A lysine on one helix of gp17, a tail completion protein from Bacillaceae, offered a positive charge within reach of both chains of the starting antibody Fv. Around it lay a mix of hydrophobic and polar side chains on helices, strands and loops. All the structures and binding effects described here were computed rather than measured, and they may be mistaken.

The target, possibly one domain of the protein: MDSLDMFYQALKADPYISEQVGPRIKYYEYPESGDVDKPYMVLEEIAPSEPGSYADGTWLTLSVFVHVEIWSPNRTTTRLLAEKVRDHIWDTFKIRQVGGLTEYDNEVFRDARRYQGSVYREDLDQL

The starting antibody: VH: EVQLVQSGRGLVRPGGSLRLSCAASGFTFSSANMSWVRQGPGMGLEWVSTILVILSLKYYVDSVKGRFTISRDNSKDTLFLHMTSLRAEDTAVYYCAKLNTTPESDDYFDSWGQGTLVTVSS VL: DIVMTQSPSTLSASVGDRVTITCRASQSNDSYLAWYQQKPGKAPKLLMYKISKLHTGVPSRFSGSGSGTEFTLTISSLQTDDFATYYCQKSLAMMLTFGPGTKVEIK

The predicted pose of the binder on its target:
Amino acid sequence: MDSLDMFYQALKADPYISEQVGPRIKYYEYPESGDVDKPYMVLEEIAPSEPGSYADGTWLTLSVFVHVEIWSPNRTTTRLLAEKVRDHIWDTFKIRQVGGLTEYDNEVFRDARRYQGSVYREDLDQL
Amino acid sequence: EVQLVQSGRGLVRPGGSLRLSCAASGFTFSSANMSWVRQGPGMGLEWVSTILVILSLKYYVDSVKGRFTISRDNSKDTLFLHMTSLRAEDTAVYYCAKLNTTPESDDYFDSWGQGTLVTVSS
Amino acid sequence: DIVMTQSPSTLSASVGDRVTITCRASQSNDSYLAWYQQKPGKAPKLLMYKISKLHTGVPSRFSGSGSGTEFTLTISSLQTDDFATYYCQKSLAMMLTFGPGTKVEIK
Repeated sequence: MDSLDMFYQALKADPYISEQVGPRIKYYEYPESGDVDKPYMVLEEIAPSEPGSYADGTWLTLSVFVHVEIWSPNRTTTRLLAEKVRDHIWDTFKIRQVGGLTEYDNEVFRDARRYQGSVYREDLDQL
Repeated sequence: EVQLVQSGRGLVRPGGSLRLSCAASGFTFSSANMSWVRQGPGMGLEWVSTILVILSLKYYVDSVKGRFTISRDNSKDTLFLHMTSLRAEDTAVYYCAKLNTTPESDDYFDSWGQGTLVTVSS
Repeated sequence: DIVMTQSPSTLSASVGDRVTITCRASQSNDSYLAWYQQKPGKAPKLLMYKISKLHTGVPSRFSGSGSGTEFTLTISSLQTDDFATYYCQKSLAMMLTFGPGTKVEIK
């Protein structure tokens, strides 16, 4: 399972996030041709997923460590999006926010949070 | 090469039930998002339902919510659509399709099954 | 919800003609658009995605353009294999929406 694909697919399915951000969820960097007058989101894998929760000569879980940035010209929109991401990721995957920062520069608000947890292996749950 | 082979046609009375199947080969089924798309007689295409790999999250068009259930069996590389409380307006050819969903290209269907005709009539 | 329209609904053309099909979305959501080709009795086939990117094996006589709420599919020189119905498609919040289709018929 690709952790960025997990985040991307879950986040784009949320009605509020989809309404505010639309297709402007990108991996690693936002393209120079992209609209910056509307809210956008950048996802980044901080560390590769690692096996965990070993039992019976195998591993049961994979670690997830993903960075989510939200950029917007509106303070309230940026905050509400970040809270919605936090809550939605927890509700969907039980992955916790483990850090973050906010910035304001050149009339643009940035909210950058990190999410960390573990998910069960798909191939063990699919049989 | 990607192949999606669907179950044969279904005939059912209004209020009845039917389960469609779609057998996949030529790709890693357990890593693929899958959808159903239908086409009524002489009509255009209508998206019906999607099942994602992640947590088997499921989405439906409003007109089928509560009546249709999408599911998958990754051990058999098979996608299902369980339809209940069927109505005349559900009469259509039902296609299974492989859904691509990435930030670089958005959502589109890169492979389609041959279609299954479902007729709902008395 | 996005409502998609296509124009014309039916188009009669001869081999060699330049054909243009228009797809309009009820609102701009900055998502990309895909095009599908469907022949009678057959499943749809992916023609283009990301507005203008040809799917593998699609001839270069097909091209796409557009932004915002208006998108076009162009066939620069229509061939016999191109008589079909063409559908556009967009998505919002995992809800996928097709246009009503444009049928290209032999004149």

Antibody residues carry HC for the heavy chain or LC for the light chain, and are numbered sequentially along each. Unlabelled residues, such as that lysine, K12, belong to the target. Each mutant was built on the running best and compared with it.

## Mutant 1: LC 30 and LC 92

This mutant combined D to R at LC position 30 with L to Q at LC position 92. In CDR-L1, the aspartate had packed on P23 and formed salt bridges with R24 and K38, though it lay near the like charge of D35. In CDR-L3, the leucine had rested on S18.

The pair was predicted to be very harmful, and the starting design stayed. The model could no longer place the antibody with confidence. An arginine facing R24 and K38 could turn attraction into repulsion, but the glutamine may also have contributed.

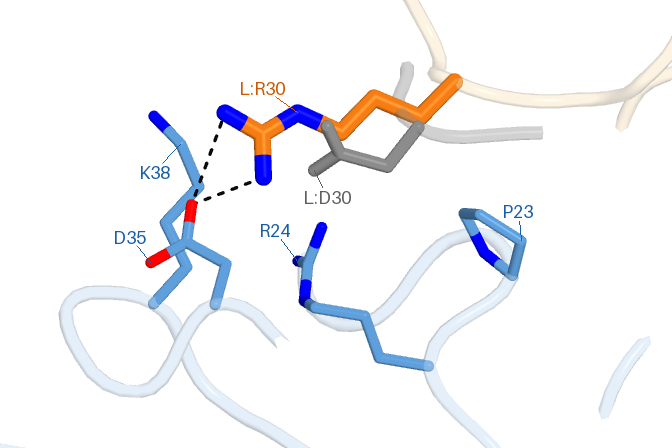
D to R at LC position 30 near P23, R24, D35 and K38, with the old side chain in gray, the new one in orange and target residues in blue. Each close-up shows one of several predicted models, with close polar atoms joined by dashes; the text follows the consensus of the predictions, so the two can differ.

## Mutant 2: HC 59

Y to P at HC position 59 replaced a CDR-H2 tyrosine that packed against A13.

The mutation was predicted to be harmless but no improvement, so it was not kept. Proline made no lasting contact with the target, suggesting that the tyrosine's packing had added little.

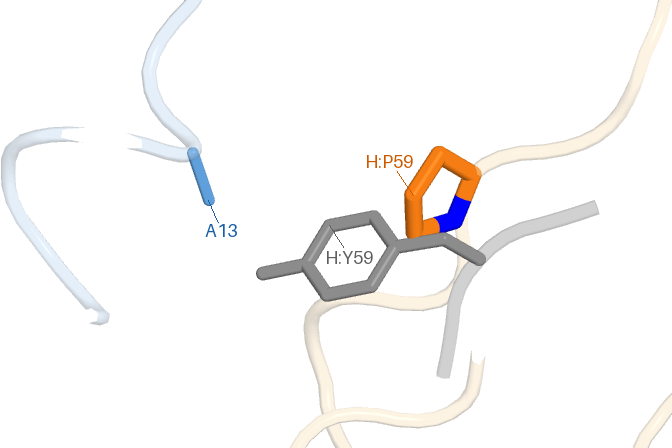
Y to P at HC position 59, shown with A13.

## Mutant 3: LC 93

In CDR-L3, LC A93 made a backbone hydrogen bond to S18. The mutation was A to F at LC position 93.

By the model, this mutant was far less likely to bind, and it was dropped. No reliable pose emerged. With the backbone so close to the target, there may have been no room for a ring.

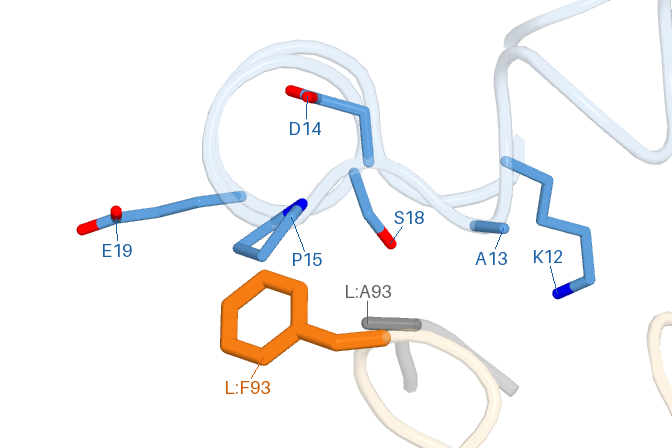
A to F at LC position 93, with K12, A13, D14, P15, S18 and E19.

## Mutant 4: HC 102

T to I at HC position 102 changed a CDR-H3 residue whose backbone hydrogen-bonded to Y8.

The result was expected to be a weaker binder and was set aside. Its position on the target was uncertain. Isoleucine keeps threonine's branching but is larger and lacks the hydroxyl, which may have unsettled the loop that presented this bond.

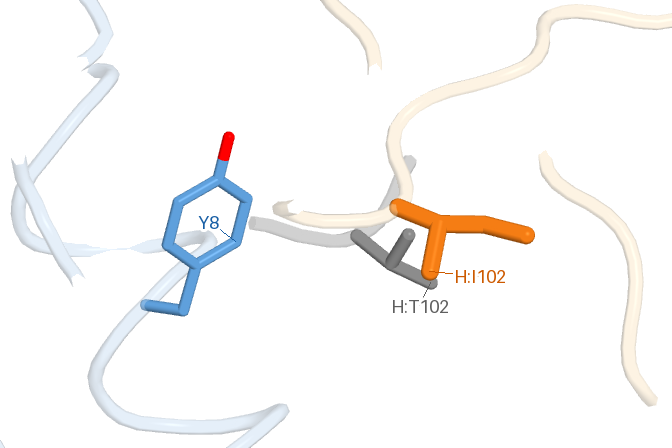
T to I at HC position 102, beside Y8.

## Mutant 5: LC 92

L to F at LC position 92 put an aromatic ring in place of the leucine resting on S18.

This mutant was expected to be a stronger binder and became the running best. The phenylalanine packed on P15 and E19 as well as S18, although LC A93 lost its hydrogen bond to S18. A broad, flat ring probably covered this surface better than leucine could.

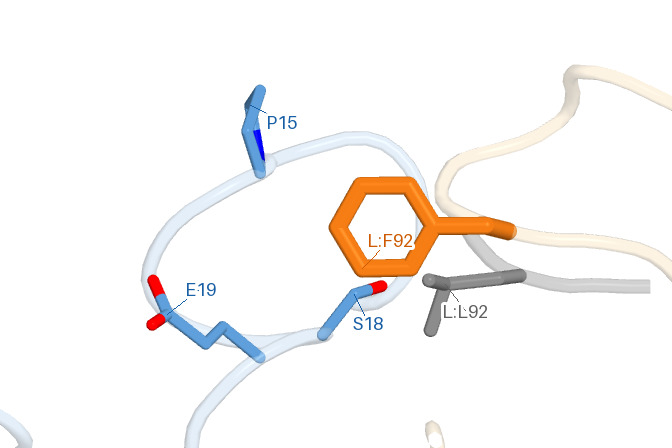
L to F at LC position 92, with P15, S18 and E19.

## Mutant 6: HC 101

HC T101, in CDR-H3, packed on Q9 and hydrogen-bonded to K12. Here the mutation was T to E at HC position 101.

The model rated the mutant less likely to bind, so the threonine stayed. Glutamate did form a salt bridge with K12, and it packed on Y8 and K12. However, the Q9 contact disappeared, and LC M94 lost its packing on K12. The new charge pair apparently did not repay the loss of a compact fit.

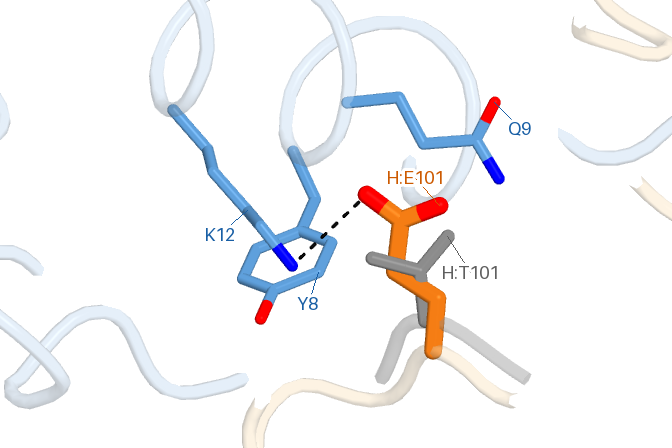
T to E at HC position 101, with Y8, Q9 and K12.

## Mutant 7: LC 93

A to I at LC position 93 enlarged an alanine that now only grazed K12, A13, P15 and S18.

The mutation was predicted to be severely harmful and was discarded. As with phenylalanine, the model found no convincing pose. Both results suggested that the alanine's light contacts reflected a tight space rather than a cavity to fill.

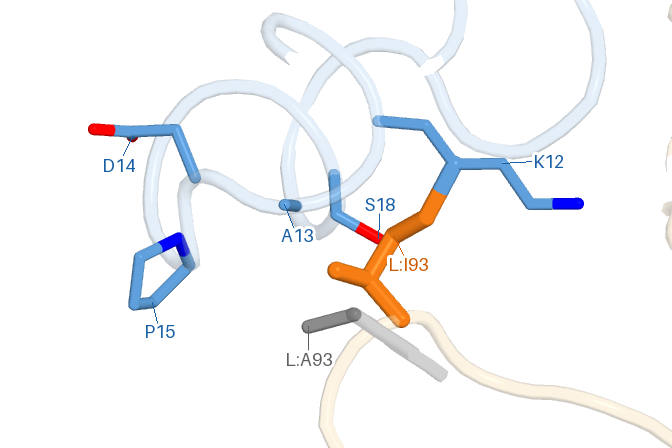
A to I at LC position 93, with K12, A13, D14, P15 and S18.

## Mutant 8: HC 54 and LC 92

I to V at HC position 54 came together with F to L at LC position 92. The CDR-H2 isoleucine had packed on M6, Q9 and F93, and the phenylalanine on P15, S18 and E19.

A weaker binder was expected, and neither mutation was kept. Valine held Q9 and F93 but lost M6, while leucine reached only S18. Undoing the earlier gain at LC position 92 could explain the decline, leaving valine's own effect unknown.

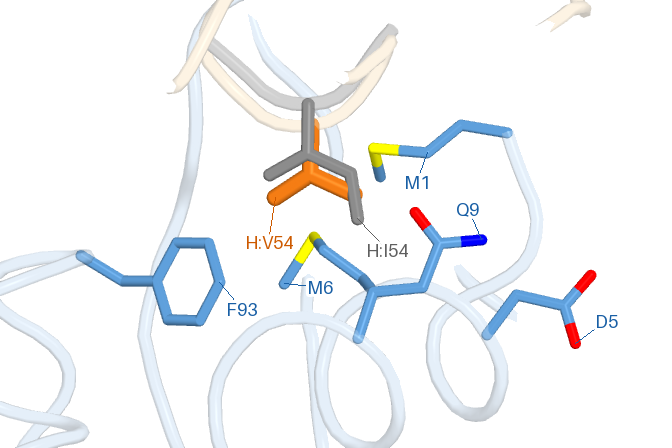
I to V at HC position 54, with M1, D5, M6, Q9 and F93.

## Mutant 9: HC 53

V to K at HC position 53 put a charge in CDR-H2, where the valine had no consistent target contact.

The mutation was predicted to be helpful and joined the running best. Lysine only brushed D5 and E122, but its neighbors' contacts shifted. HC L52 gained packing on Q9 and HC L55 on M1 and M6, while HC I54 lost F93 and HC L55 lost T92. The benefit may have come from this repacking or from loose attraction to the acidic residues.

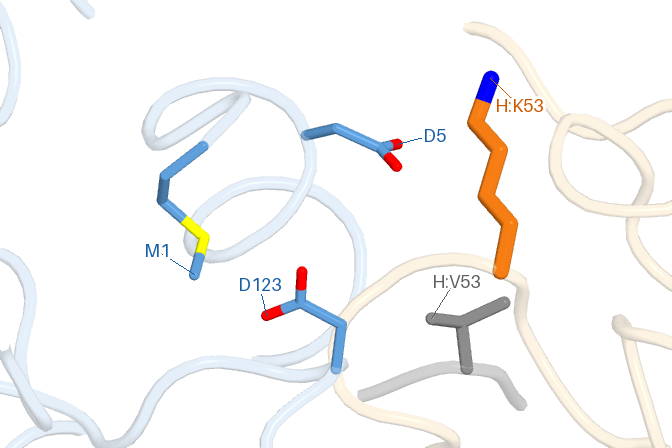
V to K at HC position 53, with M1, D5 and D123.

## Mutant 10: HC 54 and LC 94

This mutant paired I to V at HC position 54 with M to S at LC position 94. The isoleucine now packed on M1, D5, M6 and Q9, and the CDR-L3 methionine on K12 and A13.

By the model, the mutant was more likely to bind, and both mutations were carried forward. Valine gave up M1 and serine gave up K12, but LC A93 regained its backbone hydrogen bond to S18. Smaller side chains may have let the loops settle more closely, though neither mutation could be credited alone.

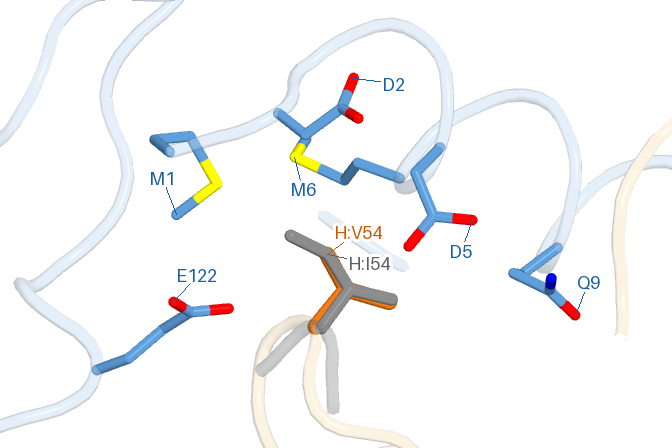
I to V at HC position 54, with M1, D2, D5, M6, Q9 and E122.

## Mutant 11: HC 104

E to D at HC position 104 shortened a CDR-H3 side chain that only skimmed K26.

The mutant was expected to bind about as well as the running best, which stayed in place. Aspartate skimmed K26 too. Both acids carry the same charge, and length seemed unimportant for so loose a contact.

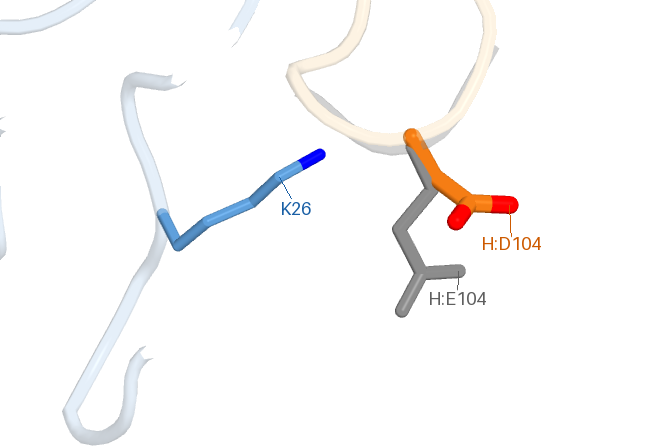
E to D at HC position 104, near K26.

## Mutant 12: HC 31

S to D at HC position 31 added a negative charge to CDR-H1, where the serine made no regular contact with the target.

The model found binding about as likely as before, and the mutation was not adopted. The aspartate also stayed clear of the target, presumably leaving its charge without a partner.

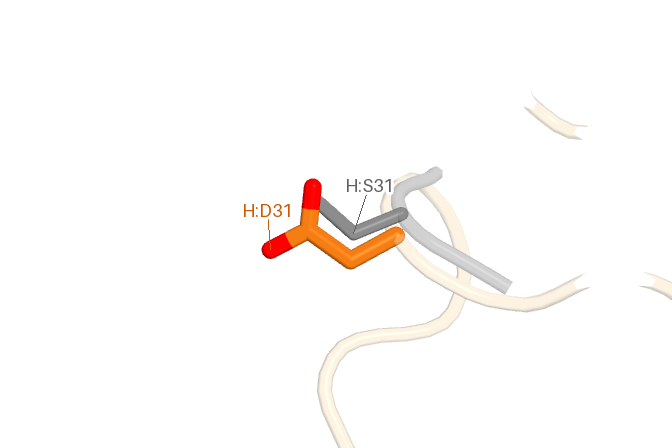
S to D at HC position 31, with no target residue close enough to draw.

## Mutant 13: LC 32

Y to W at LC position 32 enlarged a CDR-L1 aromatic that had no stable contact with the target.

This mutant was expected to be a much weaker binder, so the tyrosine stayed. Tryptophan made no stable contact either, and framework residue HC N74 gained packing on Q126. These contacts did not explain the drop. The larger ring may have disturbed the antibody's own loops.

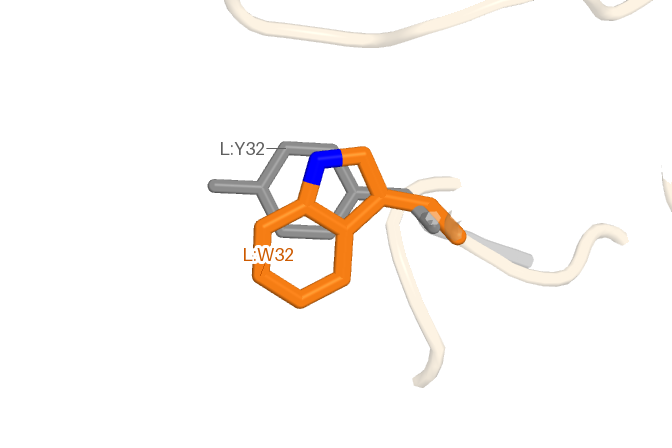
Y to W at LC position 32, with no target residue near enough to show.

## Mutant 14: HC 107

D to S at HC position 107 replaced the CDR-H3 aspartate that formed a salt bridge with K12.

The mutation was predicted to be harmless, with no gain, and the running best was unchanged. Serine scarcely reached K12. Elsewhere, HC N33 gained a hydrogen bond to Q9, HC K53 packed on Q9 and HC V54 on F93, while HC L55 lost M6 and V119 and HC L57 lost F93. Either the salt bridge was worth little or the rearrangement made up for it.

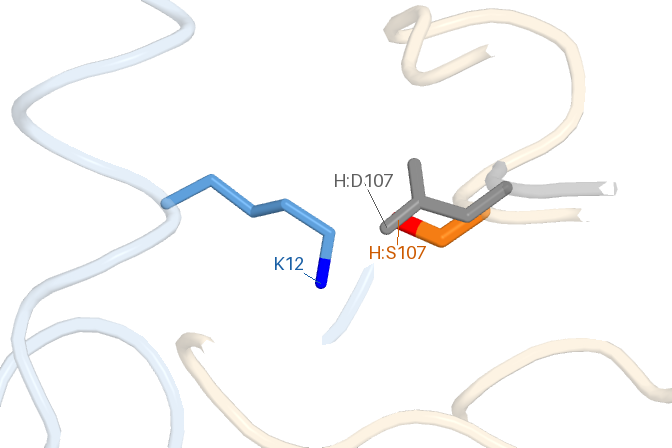
D to S at HC position 107, beside K12.

## What gp17 wants from a binder

The best design overall was mutant 10, which differed from the start by HC K53, HC V54, LC F92 and LC S94. It had a confidently modelled interface and was expected to be a much stronger binder than the starting antibody.

Its sequence: VH: EVQLVQSGRGLVRPGGSLRLSCAASGFTFSSANMSWVRQGPGMGLEWVSTILKVLSLKYYVDSVKGRFTISRDNSKDTLFLHMTSLRAEDTAVYYCAKLNTTPESDDYFDSWGQGTLVTVSS VL: DIVMTQSPSTLSASVGDRVTITCRASQSNDSYLAWYQQKPGKAPKLLMYKISKLHTGVPSRFSGSGSGTEFTLTISSLQTDDFATYYCQKSFASMLTFGPGTKVEIK

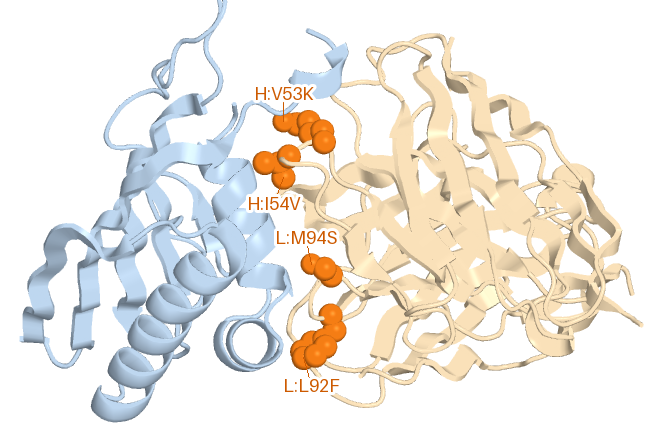
The whole final complex, with the target in pale blue, the antibody in pale orange and side chains that differ from the start as orange spheres.

In CDR-L3, the predictions favored an aromatic ring at LC position 92, over S18 and E19, and a small residue at LC position 93, where the backbone bonded to S18. Serine at LC position 94 was favored together with valine at HC position 54. In CDR-H2, they favored lysine at HC position 53, near D5 and E122. Beside it, HC L52, HC V54, HC L55 and HC L57 laid aliphatic side chains across a patch that included M1, M6, Q9, F93 and V119, although the leucines were never varied.

In CDR-H3, the predictions favored compact, polar threonines at HC positions 101 and 102, which hydrogen-bonded to Q9, K12 and Y8. Next to them, HC P103 packed on Y8 and Y27 and made a backbone bond to K26. An acid at LC position 30 suited R24 and K38, though it was never tested alone. HC positions 31, 59, 104 and 107 tolerated the substitutions tried.

The predictions argued against bulk at LC position 93, tryptophan at LC position 32, isoleucine at HC position 102 and a glutamate reaching for K12 from HC position 101. Around that lysine, a close fit appeared to matter more than a salt bridge.